A tyrosine lies on a strand of the target, flanked by an aspartate and a glutamate, with a helix nearby. The target is PurS, a subunit of phosphoribosylformylglycinamidine synthase from Prochlorococcus, and the binder is a nanobody.

Target sequence: MDQFAVKVFVRLRPSVLDPAGEATKSASIKLGAEGIKSLRIGKMIEVKIEGDGENEVREKIDLLCDRLFANTVIEDYEYSLEKL

Starting nanobody: QVQLVESGGGSVQAGGSLRLSCAASGKTFELRLMGWFRQAPGKEREGVAALNLAFDSIYYADSVKGRFTVSLDNAKNTVYLQMNSLKPEDTALYYCAAAERSGGYWLNPKRYDYWGQGTQVTVSA

The two are predicted to dock like this:
């Protein structure tokens, strides 16, 4: 079996309110960063996974992203995959 | 609903260039992924290139890297596929596809919700 390193990036769709982003923006402005026009927070998930080739791993990662890592109704995601 | 219309296909000699266009209309602001697929006679439909609109990422199949370039004209809601150094094996019916979900493996046709009718590209030796 081959090993793969996967990085998954997840963030709210632009139309979805991001209360943590707004709170962070407010705090940043209070620290002197007055030029901030927008601030939004996402997550990055690092996964190390084994599989029989890239296609098998991509199927598993797609399943995890669609069902667990992201709420695809309100979030967008993408991932990169690297064979180790 | 989204409608996709491809154009720019034609015949060209090997080594030549063509630029395909995919004009999107309807509720295009909800699109998150746009891709190019192709199908040669007797073969399965295969992914060529894609643009993740949510992350501004561009993906290419290995067989076209360095020869094909995807670009977007937001003002016209049009995605382009610039095809350089064309080879006879690039001969196929080229489809534009789009999805309202970002993410997933861009080569998987099941990820795409909308499809154009295709434009023919023929590359003679």
């Amino acid at each position: 079996m081959d090993q793969f390193a996967v990085k998954v990036f997840v963030r709210l769709r632009p139309s979805v309110l991001d209360p943590a982003g707004e709170a962070t923006k407010s705090a940043s402005i209070k620290l002197g960063a007055e030029g901030i026009k927008s601030l939004r927070i996402g997550k990055m998930i690092e996964v190390k996974i084994e599989g029989d080739g890239e296609n098998e791993v991509r199927e598993k990662i797609d399943l995890l992203c669609d069902r667990l890592f992201a709420n695809t109704v309100i979030e967008d995601y993408e991932y990169s995959l690297e064979k180790l | 609903q989204v409608q996709l219309v491809e154009s720019g296909g034609g015949s060209v000699q090997a080594g030549g260039s063509l630029r395909l266009s995919c004009a999107a209309s309807g509720k295009t602001f909800e699109l998150r992924l746009m891709g190019w697929f192709r199908q040669a006679p007797g073969k399965e439909r295969e992914g060529v290139a894609a643009l993740n609109l949510a992350f501004d990422s561009i993906y290419y199949a290995d067989s076209v890297k360095g020869r094909f370039t995807v670009s977007l004209d937001n003002a016209k809601n049009t995605v382009y596929l610039q095809m350089n150094s064309l080879k006879p094996e690039d001969t196929a019916l080229y489809y534009c596809a789009a999805a309202e979900r970002s993410g997933g493996y861009w080569l998987n046709p099941k990820r795409y919700d909308y499809w154009g009718q295709g434009t023919q590209v023929t590359v003679s030796a």

Nothing here is measured in a laboratory: structures and outcomes alike are computed. Numbering runs sequentially along each chain rather than following an antibody scheme, so that tyrosine is the target's Tyr77. Every substitution is made in the binder and compared with the current lead, initially the starting nanobody.

## Step 1: Position 102

How does the Ser102→Ile variant bind compared with the starting design?

Prediction: Far more weakly. In CDR3, Ser102 hydrogen-bonds to the target's Asp76 and the backbone of Tyr77. Isoleucine is bulkier and has no hydroxyl, either of which may matter, but the variant has no reliable pose to inspect.

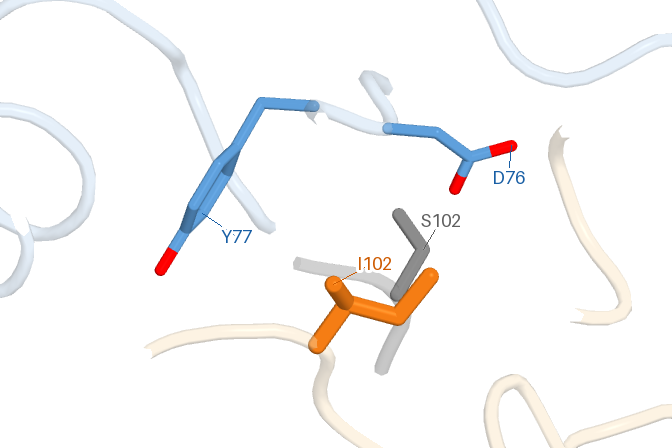
Ser102→Ile beside Asp76 and Tyr77, with the old side chain gray, the new one orange and target residues blue. Only one of the repeated predictions is pictured each time, with dashes for its possible hydrogen bonds; a bond that most other predictions lack is treated as absent in the text.

## Step 2: Position 105

Does Tyr105→Asn push affinity up or down?

Prediction: Up, and this variant becomes the current lead. Both CDR3 residues rest against the target's Arg58 and make a backbone hydrogen bond to Asp62. A small amide may suit this charged helix better than a ring, though the unchanged contacts do not explain the gain.

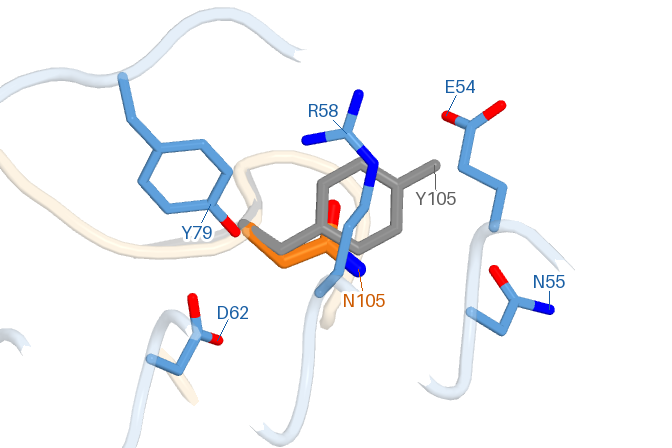
Tyr105→Asn near the target's Asn55, Arg58, Asp62 and Tyr79.

## Step 3: Position 102

Is binding enhanced by Ser102→Met?

Prediction: No, it is diminished. Methionine lies against the target's Tyr77 and bonds to it through the main chain, but serine's hydrogen bond to Asp76 is gone. The binder's Gly103, Gly104 and Arg111 lose their bonds to Tyr77, and new ones to the helix apparently fail to compensate.

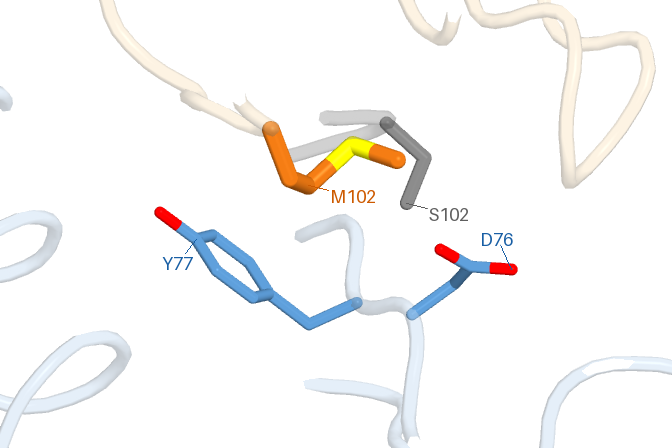
Ser102→Met with the target's Asp76 and Tyr77.

## Step 4: Position 103

Is Gly103→Asp likely to make the binder stickier?

Prediction: No, likely less sticky. This CDR3 position keeps its backbone bond to the target's Tyr77, but now places a negative charge near Asp62. The binder's Arg111 also loses its salt bridge to Asp62, so repulsion is a plausible cause.

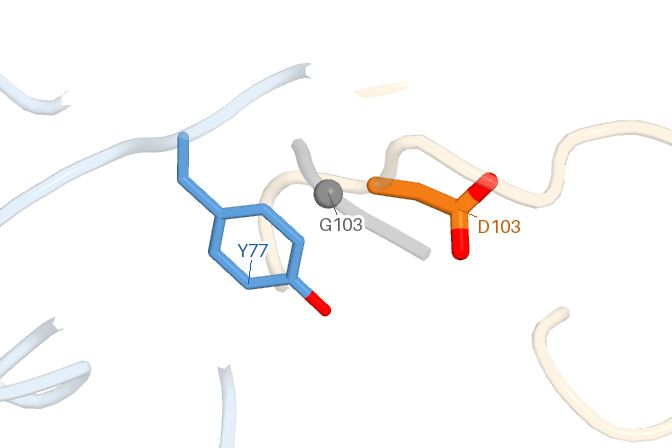
Gly103→Asp beside the target's Tyr77.

## Step 5: Position 52

What does Asn52→Ser do to affinity?

Prediction: It lowers it. Asn52, in CDR2, only grazes the target's Tyr77 and Glu78, and the shorter serine makes no lasting contact. So light a touch hardly explains the loss; asparagine may also support the loop's shape.

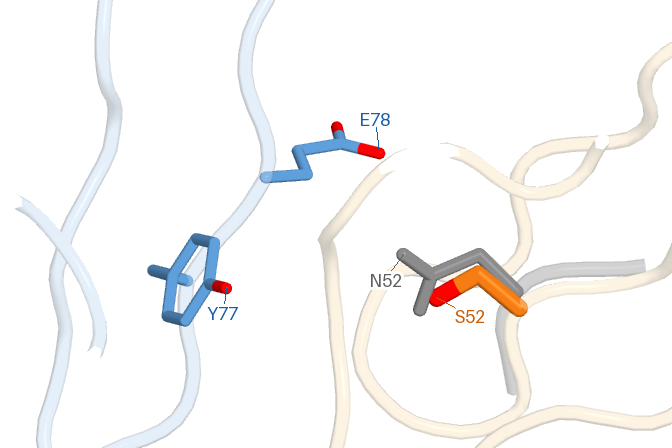
Asn52→Ser near the target's Tyr77 and Glu78.

## Step 6: Position 55

Does Phe55→Gln raise binding?

Prediction: It does not; binding falls sharply. The CDR2 phenylalanine lies across the target's strands, touching Phe9, Arg11, Asp76, Tyr77 and Glu78. With glutamine, no trustworthy pose emerges, which suggests that a flexible polar chain cannot replace the broad ring.

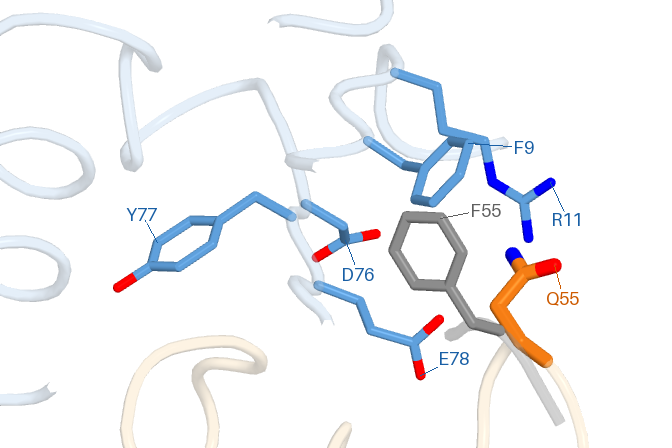
Phe55→Gln laid onto the earlier design's pose, among the target's Phe9, Arg11, Asp76, Tyr77 and Glu78.

## Step 7: Position 102

How does Ser102→Val compare with the current lead?

Prediction: It binds more weakly. Valine nestles against the target's Thr72, Asp76 and Tyr77, but makes none of serine's hydrogen bonds. Even a fairly small nonpolar group seems a poor exchange for the hydroxyl.

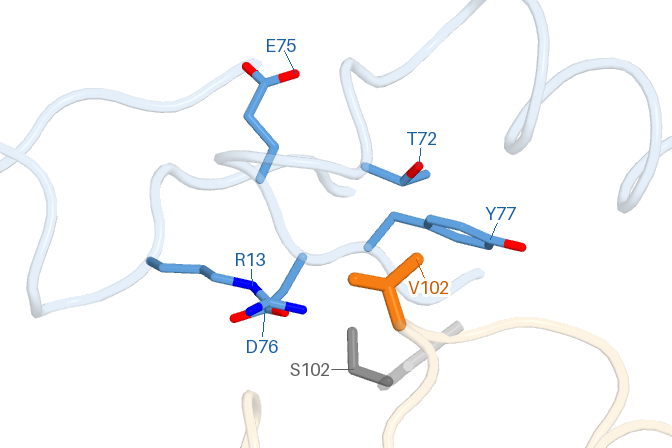
Ser102→Val with the target's Thr72, Asp76 and Tyr77.

## Step 8: Position 103

Which way does Gly103→Ile move affinity?

Prediction: Up, and it joins Asn105 in the current lead. Glycine's backbone bond to the target's Tyr77 disappears, and isoleucine merely brushes Asp62 and Tyr77. The binder's Gly104 and Arg111 also lose bonds to Tyr77, while Ser102 gains packing and a backbone bond there. Isoleucine may help by reshaping the loop without bringing aspartate's charge.

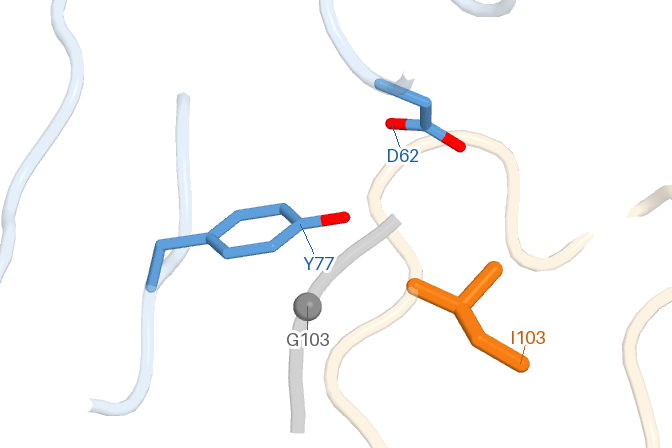
Gly103→Ile near the target's Asp62 and Tyr77.

## Step 9: Position 57

Does Ser57→Asn enhance binding?

Prediction: No, it diminishes it. Asparagine keeps this CDR2 position's hydrogen bond to the target's Glu78 and adds packing there. Farther off, the binder's Arg111 loses its salt bridge to the target's Glu59, perhaps because the larger side chain shifts the fit.

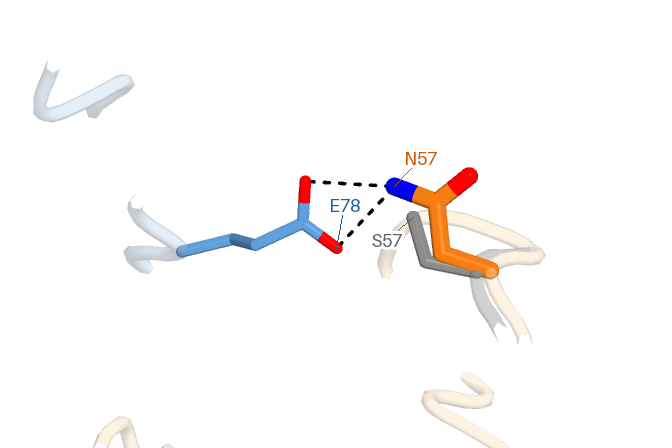
Ser57→Asn beside the target's Glu78.

## Step 10: Position 104

Should Gly104→Glu make the binder stickier?

Prediction: No, much less sticky. The backbone of this CDR3 glycine hydrogen-bonds to the target's Arg58 and Asp62. The glutamate variant cannot be placed with confidence; added bulk, lost flexibility or negative charge near Asp62 could each be responsible.

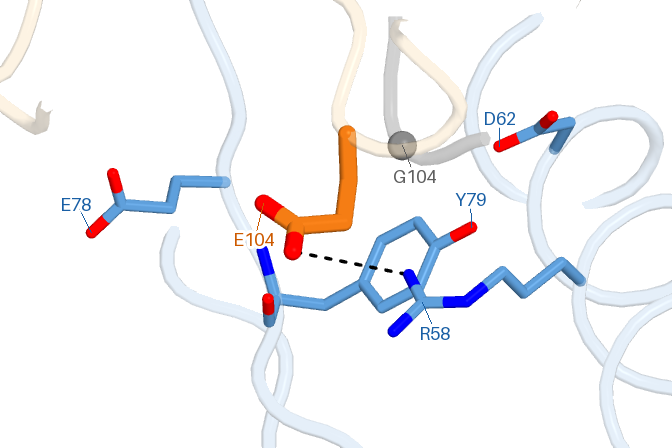
Gly104→Glu near the target's Arg58, Asp62, Glu78 and Tyr79.

## Step 11: Position 111

What effect does Arg111→Lys have on affinity?

Prediction: It raises it, and lysine is carried into the current lead. The CDR3 arginine forms salt bridges with the target's Glu59, Asp62 and Asp66, whereas lysine keeps only those to Glu59 and Asp62. Positive charge still complements this acidic helix, but the contacts leave lysine's advantage unexplained.

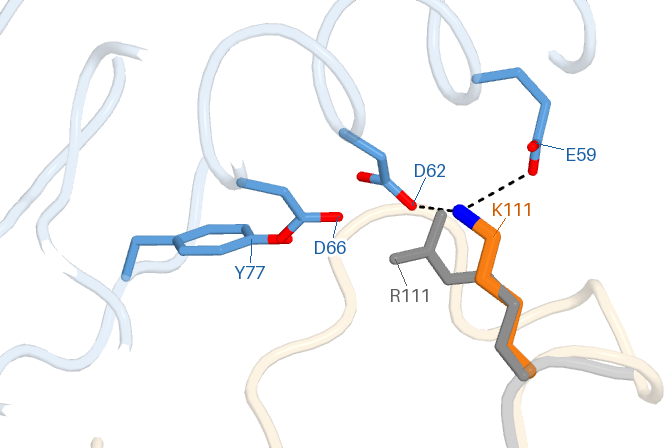
Arg111→Lys facing the target's Glu59, Asp62 and Asp66.

## Step 12: Position 30

Does Glu30→Asp strengthen binding?

Prediction: It does not; binding is about flat, and the current lead stands. Glu30, in CDR1, scarcely reaches the target's Arg13, and the shorter aspartate has no steady partner. That marginal contact seems to contribute little.

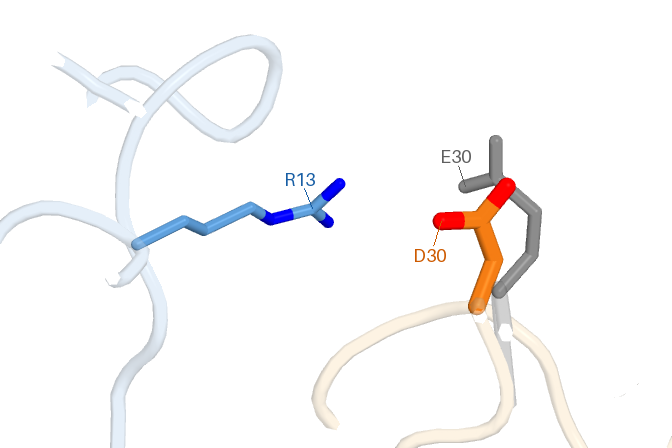
Glu30→Asp near the target's Arg13.

## Step 13: Position 58

How does the Ile58→Glu variant bind beside the current lead?

Prediction: Much as the current lead does, so it is not adopted. Neither residue at this CDR2 position makes sustained contact with the target, which probably explains why even a new charge is tolerated.

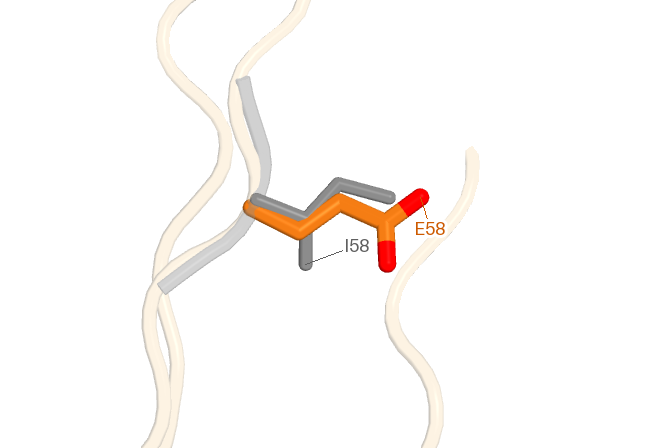
Ile58→Glu, with no target residue close enough to draw.

## Step 14: Position 55

Does Phe55→Tyr send affinity up or down?

Prediction: Down. Tyrosine retains the ring's packing and adds hydrogen bonds to the target backbone at Phe9 and Asp76. However, the binder's Asn105 loses its bonds to the target's Asn55 and Tyr79. Accommodating the hydroxyl may disturb the fit across the interface.

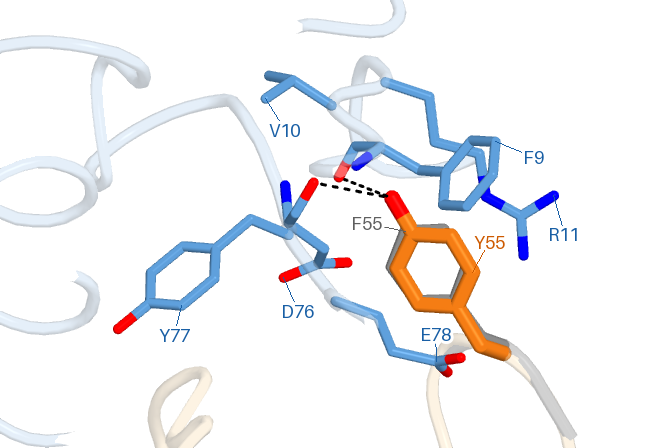
Phe55→Tyr among the target's Phe9, Arg11, Asp76, Tyr77 and Glu78.

## Step 15: Position 102

Is binding enhanced by Ser102→Ile in the current lead?

Prediction: No, it is greatly diminished, as in the starting design. Serine now holds the target's Tyr77 through packing and through main-chain and side-chain hydrogen bonds. Isoleucine keeps only the packing, and a new bond from the binder's Asn52 to the Tyr77 backbone appears insufficient.

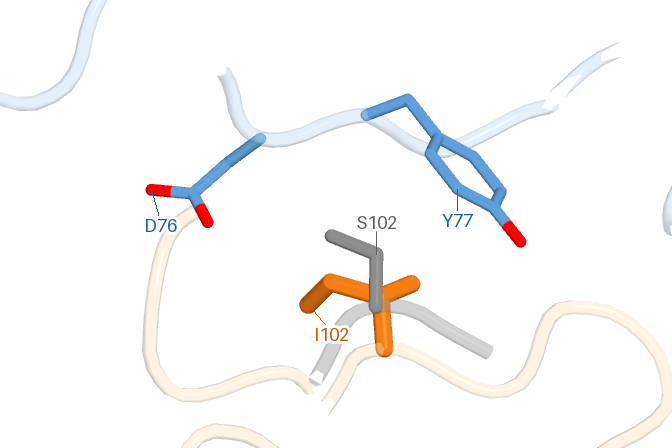
Ser102→Ile with the target's Asp76 and Tyr77.

## Step 16: Position 59

Is the binder likely to be stickier with Tyr59→Leu?

Prediction: No, likely less sticky. Tyr59, in CDR2, hydrogen-bonds to the target's Glu78, while leucine, shorter and nonpolar, makes no stable contact. The binder's Asn105 also loses its backbone bond to the target's Tyr79. Tyrosine's reach and hydroxyl both seem useful.

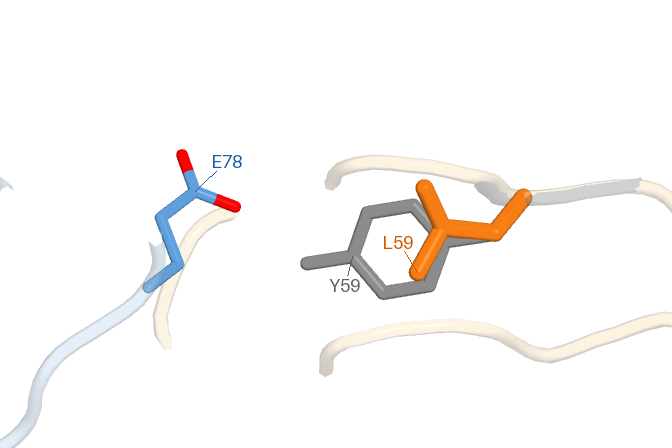
Tyr59→Leu near the target's Glu78.

## Step 17: Position 32

What happens to affinity with Arg32→Lys?

Prediction: It drops. Both CDR1 residues form a salt bridge with the target's Asp76 and sit near the like-charged Arg13. Arginine packs against Arg13, while lysine packs against Asp76 instead. Arginine's flat, charge-spreading tip may tolerate a positive neighbour better.

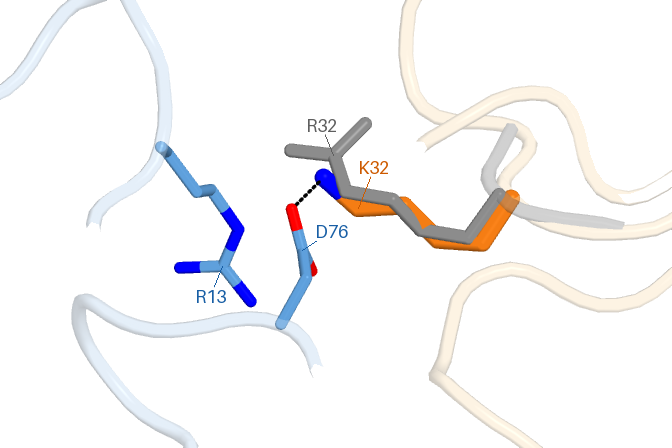
Arg32→Lys beside the target's Arg13 and Asp76.

## Step 18: Position 102

Does Ser102→Arg raise binding?

Prediction: It does not; it lowers it greatly. Arginine gains a salt bridge to the target's Asp76 and bonds to the backbone of Thr72 and Glu75. Yet it gives up serine's hydrogen bonds to Tyr77 and brings positive charge near Arg13. As with the other replacements here, extra reach seems no match for the small hydroxyl.

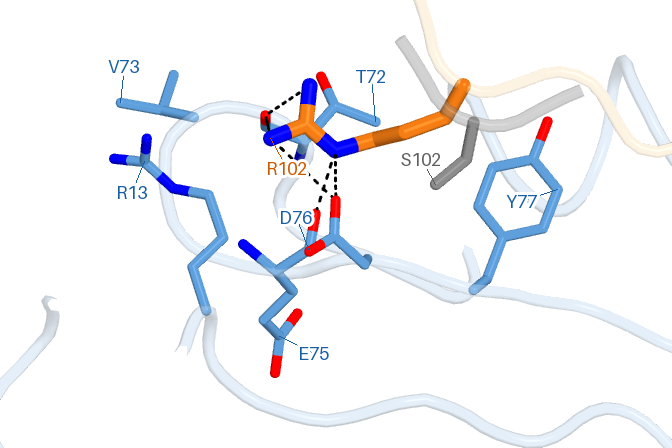
Ser102→Arg among the target's Arg13, Thr72, Glu75, Asp76 and Tyr77.

## What the target wants

The best design carries Tyr105→Asn, Gly103→Ile and Arg111→Lys. It is predicted to bind far better than the start, with a confidently modelled interface.

Final nanobody: QVQLVESGGGSVQAGGSLRLSCAASGKTFELRLMGWFRQAPGKEREGVAALNLAFDSIYYADSVKGRFTVSLDNAKNTVYLQMNSLKPEDTALYYCAAAERSIGNWLNPKKYDYWGQGTQVTVSA

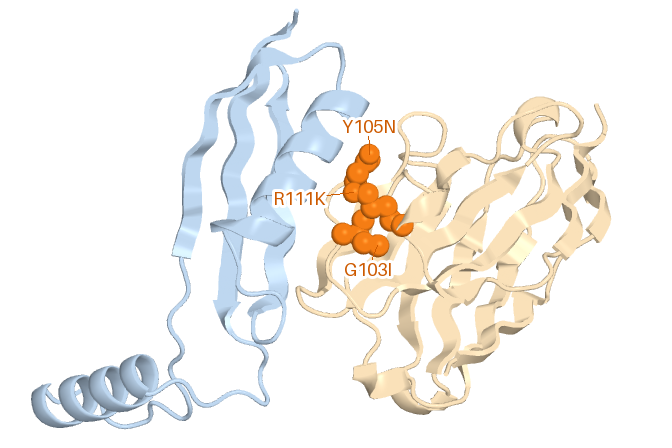
The final complex, with the target pale blue, the binder pale orange and side chains that differ from the start as orange spheres.

On the target's strands, the predictions favor a plain aromatic ring at binder position 55 and a small hydroxyl at 102, bonded to the Tyr77 backbone. They favor the binder's Arg32 opposite Asp76, its Ser57 and Tyr59 hydrogen-bonding to Glu78, and its Asn52 left in place.

Along the target's helix, they favor isoleucine at binder position 103, glycine at 104, a small amide at 105 and lysine at 111, paired with the target's Glu59 and Asp62. Binder positions 30 and 58 tolerate the changes tried.

The predictions argue against acidic side chains at 103 or 104, larger or nonpolar ones at 102, and added polarity at 55. They also caution against choosing a residue for its extra contacts alone, since those gains can come with losses elsewhere in the interface.